The site to be bound on this bacterial sirohydrochlorin cobaltochelatase is a chemical mixture: loops rich in small polar residues and backbone groups, a short nonpolar stretch, and several charged side chains. A binder has to displace water from this surface and make up for the hydrogen bonds that are lost. All structures and effects described here come from computation, not from experiment.

Target sequence: MQTKTLLLFHGTSGNEPLEKMSVFENNIRNFSKEDNDLTICYLKSQAPLLQTALERAAQKGISTIRVFPMFLLPGTHINSDIPAIIDNFNKNYTQVNVILEKCLTQDLYFAKYVSDRVK

Starting binder, a 93-residue minibinder: SVGKKFELKLGDYKVVLERELDGEGYLYYALIIKDENGNILFVGPLEKLNEKMLKEVIKDLKEEGLFSDKEIKELRKVIRKLVKEAKEDEANQ

Each step places mutations in the working design, the best binder so far, and compares the variant with it.

## Step 1: Four nonpolar side chains

The mutations are D22→F + E24→L + G44→L + E47→M. The binder's D22, on strand 2, lies against target A47 and P48 and forms a salt bridge with R56. Its loop residue E24 pairs with target K4 and R56 and hydrogen-bonds to T39, while G44, on strand 4, grazes target S45. Its E47, in another loop, rests against target A47, L49 and T52, hydrogen-bonding to T52 and the L49 backbone.

Built from the starting design, this variant is predicted to be a far weaker binder and is dropped. It cannot be placed reliably on the target. Losing three carboxylates is a plausible cause, though no single mutation can be blamed.

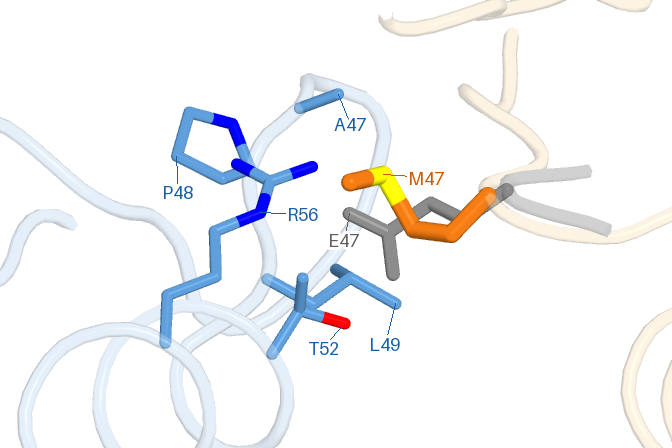
E47→M overlaid on the earlier design's pose near target L49, T52 and R56, with the old side chain in gray, the new one in orange and target residues in blue. In every panel, a dashed line is a polar contact in that particular model; the text goes by what most predictions agree on, which may be fewer bonds.

## Step 2: Strand 2 and a loop

In D22→L + I40→Q, the binder's D22 is the partner of target R56, and its loop residue I40 only brushes target N15.

The pair appears to impair predicted binding severely and is not kept. No dependable binding arrangement emerges. Leucine could cover target A47 and P48 but cannot pair with arginine, which may explain the loss, although the glutamine could also contribute.

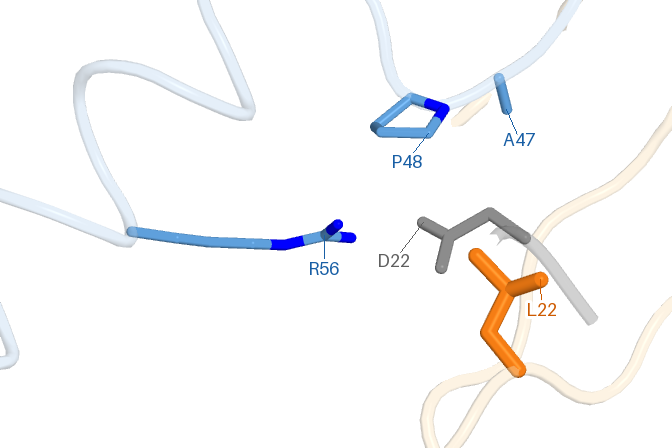
D22→L overlaid on the earlier design's pose, beside target A47, P48 and R56.

## Step 3: Larger residues on strands 3 and 4

Y28→W + V43→R replaces the binder's Y28, which touches target A47, and its V43, which touches target S13.

With these mutations, the modeled complex seems more tightly bound, and the variant becomes the working design. W28 covers target Q46 as well as A47. R43 contacts target S13 and S45, hydrogen-bonds to the G14 backbone, and bonds through its own backbone to S45. A broader ring and a long hydrogen-bond donor both plausibly suit these loops, but their shares cannot be separated here.

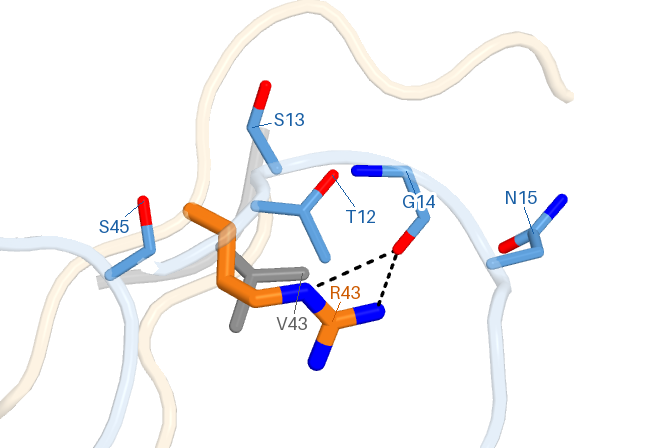
V43→R beside target S13, G14, N15 and S45.

## Step 4: Valine at position 47

E47→V alone replaces the binder glutamate that hydrogen-bonds to target T52 and the L49 backbone.

When it is modeled, the complex is greatly destabilized, so E47 stays. The variant has no trustworthy placement. Although target A47 and L49 are nonpolar, this spot probably needs a hydrogen-bond acceptor with some reach, and valine offers neither property.

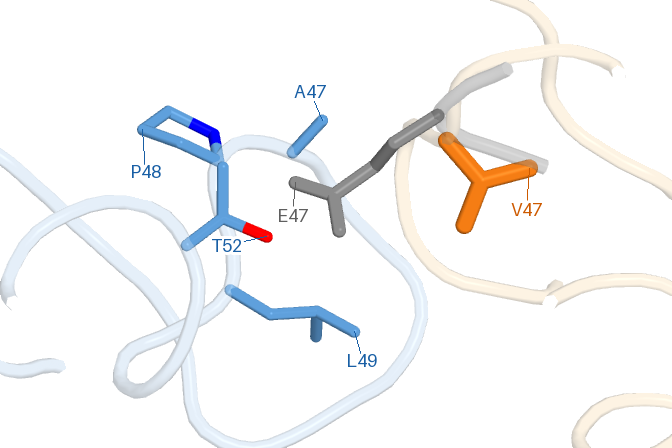
E47→V overlaid on the earlier design's pose, near target A47, L49 and T52.

## Step 5: Aspartate and proline

R43→D + E64→P alters the binder's arginine beside target S13, G14 and S45, and the helix 1 glutamate that forms a salt bridge with target K44.

The variant is predicted to bind much less tightly than the working design and is set aside. D43 hydrogen-bonds to target S13 and S45 but lacks the bond to G14, and P64 makes no lasting contact. Charge reversal, the lost salt bridge and a proline straining the helix could each contribute.

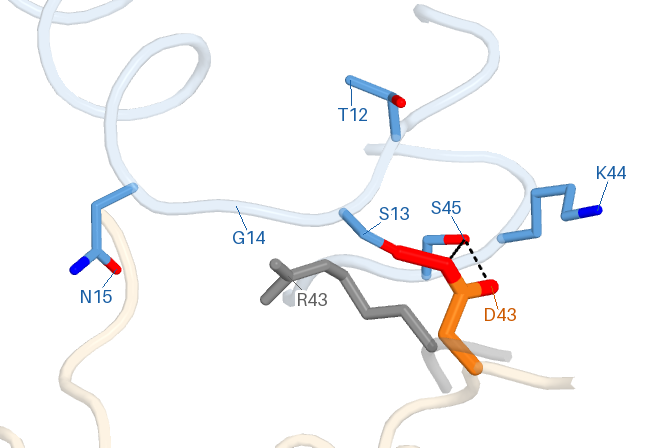
R43→D with target S13, G14, K44 and S45.

## Step 6: Lysine at position 65

G65→K changes a binder loop glycine that has no persistent contact with the target.

In this binder, the mutation leaves predicted binding essentially unaltered, and G65 is retained. The lysine finds no steady partner either, so its charge presumably faces solvent.

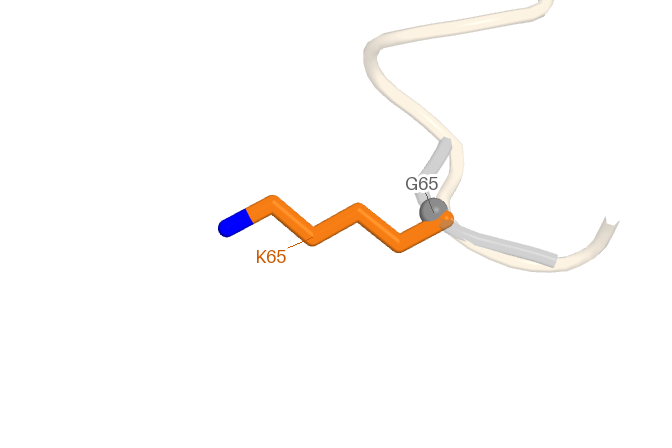
G65→K, with no target residue near enough to be drawn.

## Step 7: Three aromatics and a valine

The mutations are D22→F + W28→Y + P45→Y + E47→V. The binder's D22 and E47 make polar bonds to target R56 and to L49 and T52, respectively. Its W28 covers target Q46 and A47, and its P45, on strand 4, touches target S45 and L49.

This variant is computed to be the weaker binder by a wide margin and is discarded. Its position on the target is uncertain. E47→V has a similar effect alone, so little can be learned about the other three mutations.

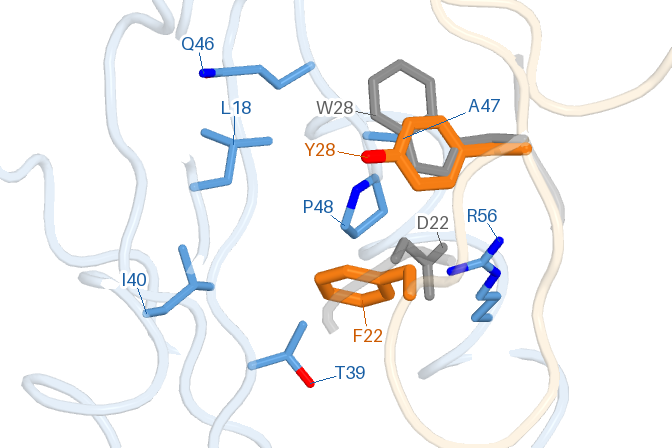
D22→F and W28→Y overlaid on the earlier design's pose, near target Q46, A47, P48 and R56.

## Step 8: Tyrosine and leucine

In I40→Y + E64→L, the binder's I40 lightly touches target S13 and N15, and its E64 pairs with target K44.

These mutations appear to impair modeled binding greatly, and neither is adopted. Y40 lies against target N15 and hydrogen-bonds to it, while L64 has no stable contact. As in step 5, a large loss accompanies removal of the K44 salt bridge. That suggests the bridge matters, although a second mutation is present both times.

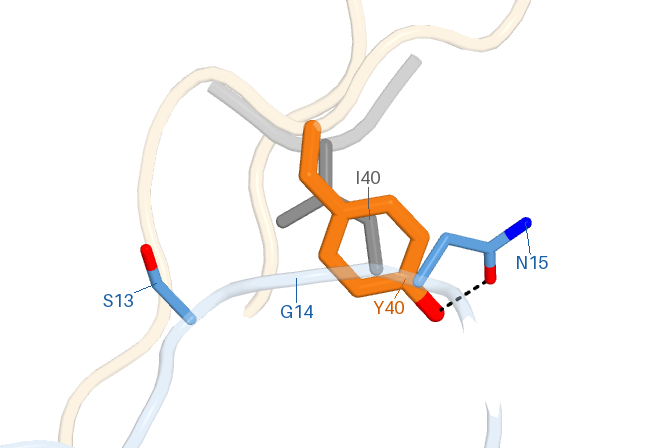
I40→Y beside target S13, G14 and N15.

## Step 9: Rings in two loops

E24→F + E47→H replaces the binder glutamate that links target K4, T39 and R56, and the one that bonds to target L49 and T52.

With both, the predicted complex seems far more loosely bound, and the working design stands. No reliable binding mode is found. Phenylalanine cannot form salt bridges, and histidine probably cannot reproduce a carboxylate's bonding geometry; either might be enough.

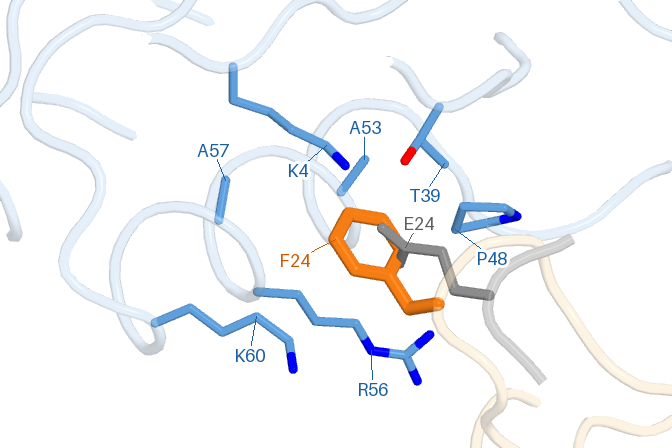
E24→F with target K4, T39, R56 and K60.

## Step 10: Aspartate at position 47

E47→D keeps the charge but removes a methylene from the binder side chain that meets target A47, L49 and T52.

When this mutation is modeled, the complex is strongly destabilized, and E47 again stays. The variant cannot be positioned with confidence. Charge alone evidently does not suffice: glutamate's length probably lets it lie along the nonpolar residues and still reach its hydrogen-bond partners.

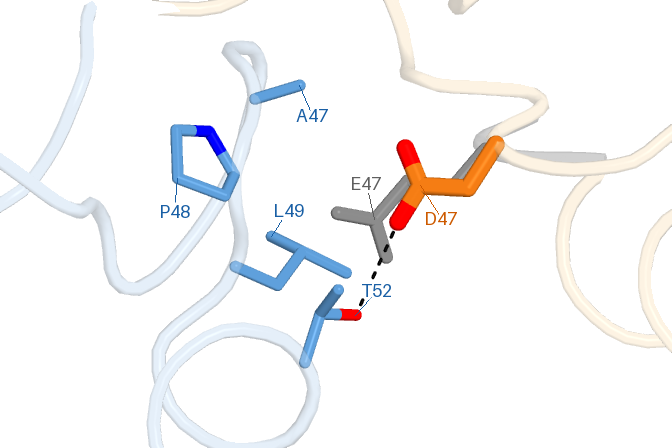
E47→D near target A47, P48, L49 and T52.

## Step 11: Four scattered positions

The mutations are Y26→E + I40→S + P45→A + D60→N. The binder's Y26, on strand 3, leans on target R56. Its I40 skims target S13 and N15, its P45 touches target S45 and L49, and its D60, in helix 1, has no steady contact.

The variant is predicted to bind more tightly and becomes the working design. S40 hydrogen-bonds to the target's S13 backbone, and A45 touches target Q46 as well as S45 and L49. E26 still lies against target R56, where its charge may help even without a salt bridge, and N60 remains out of contact. Small residues may fit these loops more closely, but no mutation can be credited individually.

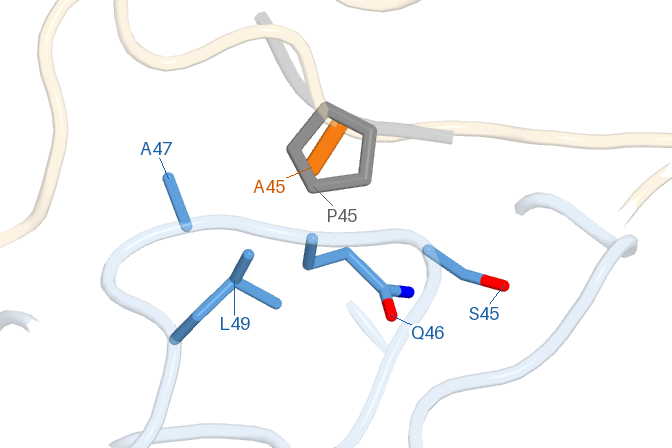
P45→A beside target S45, Q46, A47 and L49.

## Step 12: Nonpolar replacements in strands and a helix

In K14→L + E26→F + R43→V + I72→V, the binder's K14 and I72 have no regular target contacts. Its E26 touches target R56, and its R43 meets target S13 and S45.

In this binder, the set reduces predicted binding and is not carried forward. L14 and V72 stay out of contact, and F26 still touches target R56. V43 keeps the backbone bond to target S45 but loses S13, and the binder's S40 also loses its bond to S13. A looser hold on that loop is a likely contributor.

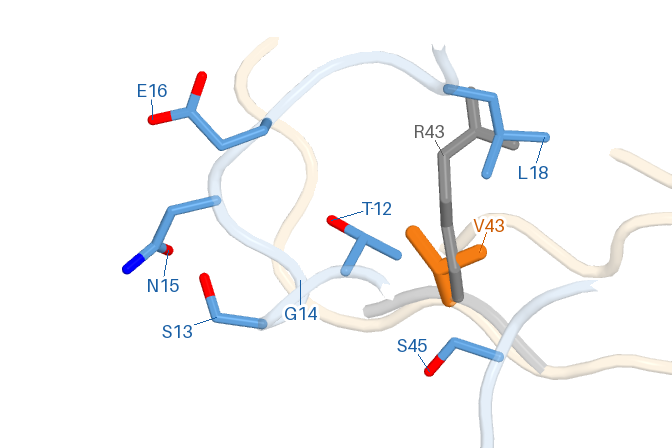
R43→V with target S13, G14, E16 and S45.

## Step 13: Changes across three strands

The mutations are D22→N + W28→M + L41→I + G44→E. The binder's D22 pairs with target R56, and its W28 covers target Q46 and A47. On strand 4, its L41 and G44 only graze target S13 and S45, respectively.

This variant is expected to be a much weaker binder and is dropped. Its placement is unreliable. Asparagine keeps aspartate's shape without the charge, again suggesting a role for the R56 salt bridge, but the lost ring or crowding at position 44 could also be responsible.

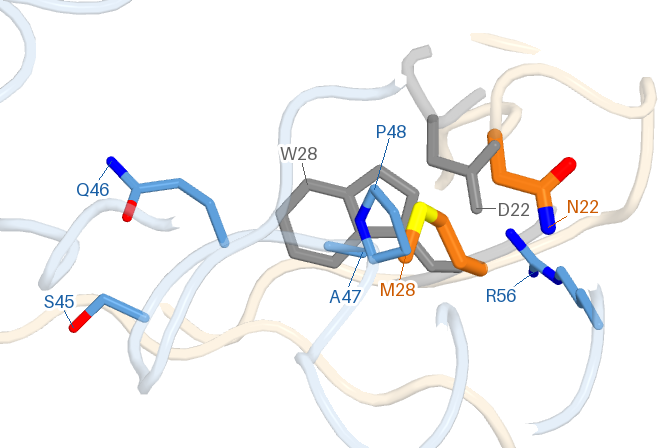
D22→N and W28→M overlaid on the earlier design's pose, near target Q46, A47, P48 and R56.

## Step 14: Lysine at position 43

R43→K exchanges the binder arginine that touches target S13 and S45 and bonds to S45 through its backbone.

The mutation appears to have no real effect on predicted binding, so R43 remains. K43 touches target S13, makes backbone hydrogen bonds to S13 and S45, and bonds to the G14 backbone. Either long, positively charged side chain seems to serve.

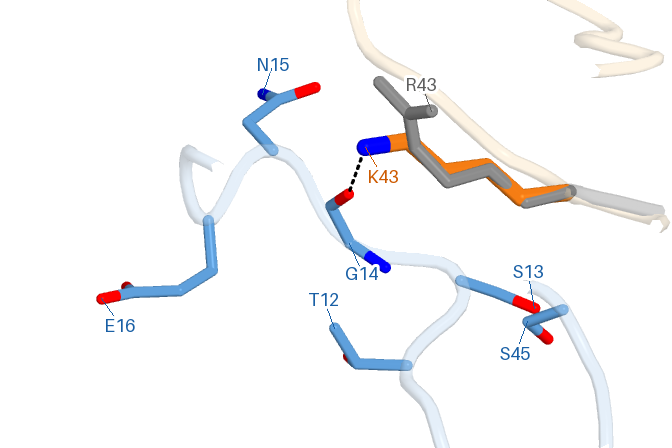
R43→K beside target S13, G14, E16 and S45.

## Step 15: Lysine at position 24

E24→K reverses the charge of the binder residue that bridges target K4 and R56 and hydrogen-bonds to T39.

With this mutation, the computed complex seems much more loosely bound, and E24 is retained. Those bonds disappear, and K24 sits close to the target's K4. Repulsion has probably replaced attraction.

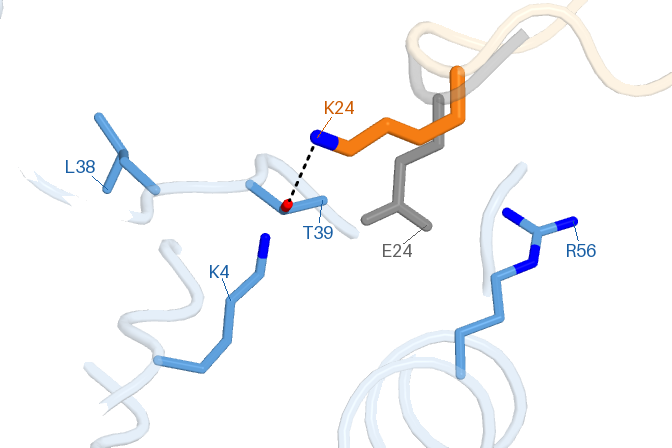
E24→K near target K4, T39 and R56.

## Step 16: Methionine at position 43

R43→M puts a long, neutral side chain in place of the binder arginine beside target S13 and S45.

When it is modeled, the complex is destabilized, and the arginine stays. M43 still touches both target serines and bonds to them through its backbone, so the contacts alone do not explain the loss. The comparison with lysine suggests that a charged, hydrogen-donating tip matters.

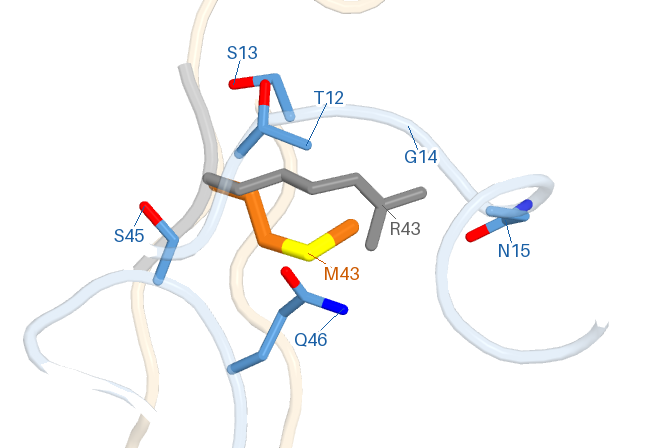
R43→M with target S13, G14, S45 and Q46.

## Step 17: Threonine at position 43

R43→T replaces the same binder arginine, in contact with target S13 and S45, with a short polar residue.

This variant is predicted to bind less tightly than the working design and is not kept. T43 makes backbone bonds to both target serines but no longer lies snugly against them, and the binder's S40 loses its bond to target S13. A hydroxyl apparently cannot make up for the missing length and charge.

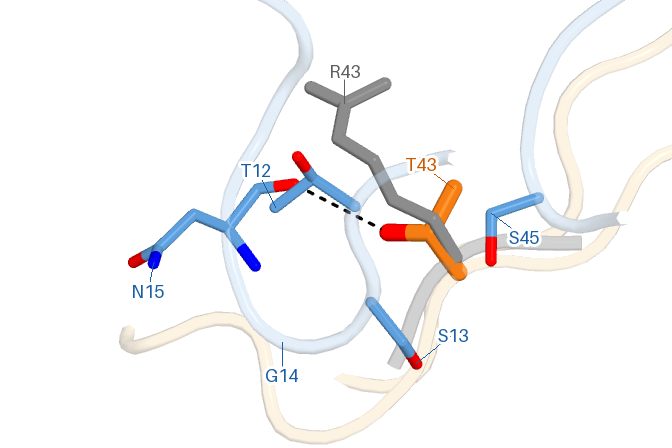
R43→T beside target S13, G14, N15 and S45.

## Step 18: Methionine and tyrosine

D22→M + R43→Y replaces the binder's partner for target R56 and its arginine beside target S13 and S45.

In this binder, the pair sharply reduces predicted binding and is discarded. No credible placement results. Both charges are lost together, so their contributions cannot be told apart.

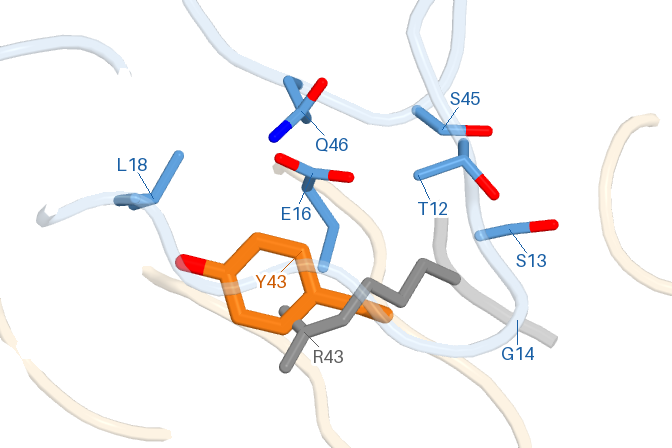
R43→Y overlaid on the earlier design's pose, near target S13, G14, E16 and S45.

## Step 19: Arginine at position 20

E20→R changes a glutamate on the binder's strand 2 that has no sustained target contact.

The variant is predicted to be the stronger binder and becomes the working design. R20 forms a salt bridge with target E16. Nearby, the binder's N39 gains a hydrogen bond to target N15, and its S40 settles against target G14. Replacing a like charge with an opposite one probably draws this target loop closer.

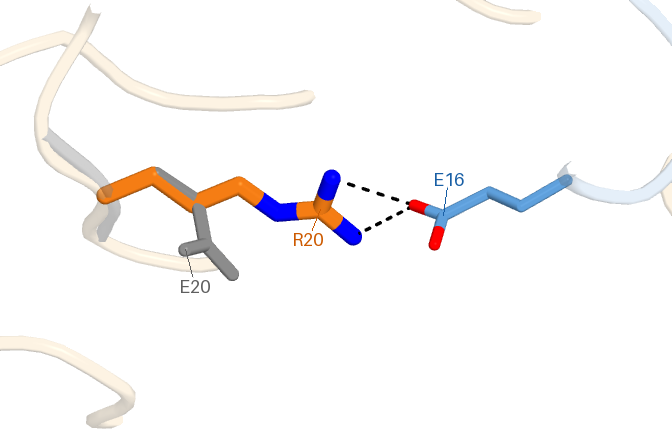
E20→R with target E16.

## What the predictions favor

The best design overall carries E20→R + Y26→E + Y28→W + I40→S + V43→R + P45→A + D60→N. It is predicted to bind far better than the starting design, and its interface is modeled with confidence.

Final binder: SVGKKFELKLGDYKVVLERRLDGEGELWYALIIKDENGNSLFRGALEKLNEKMLKEVIKNLKEEGLFSDKEIKELRKVIRKLVKEAKEDEANQ

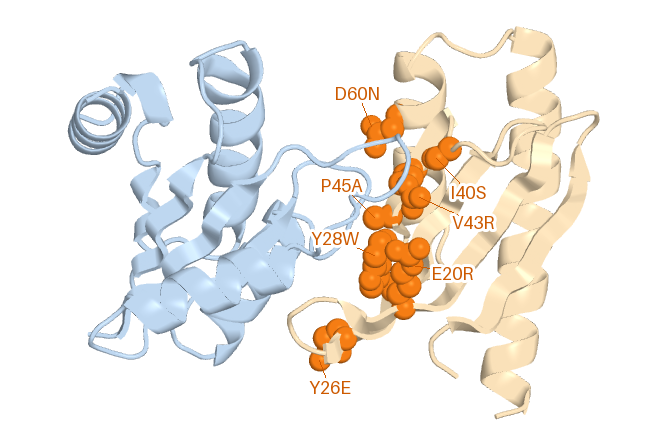
The whole final complex, with the target in pale blue, the binder in pale orange and the side chains that differ from the start as orange spheres.

The predictions favor acidic binder residues opposite the target's basic ones and its L49–T52 patch. Position 47 wants a full-length glutamate to reach target T52 and the L49 backbone, and position 24 wants a carboxylate between target K4 and R56. The binder's D22 and E64, paired with target R56 and K44, also look worth keeping, although neither is tested alone.

Along the target's S13–E16 loop, the preferred charge is positive: arginine at binder position 20, and arginine or lysine at 43. In the final model, both arginines form salt bridges with target E16. The binder's W28 over target Q46 and A47, its E26 against R56, and its small S40 and A45 complete the fit, though each enters alongside other mutations.

The changes to avoid are shortening the binder's E47, reversing the charge of E24, placing short or neutral residues at 43, and trading interface carboxylates for nonpolar bulk.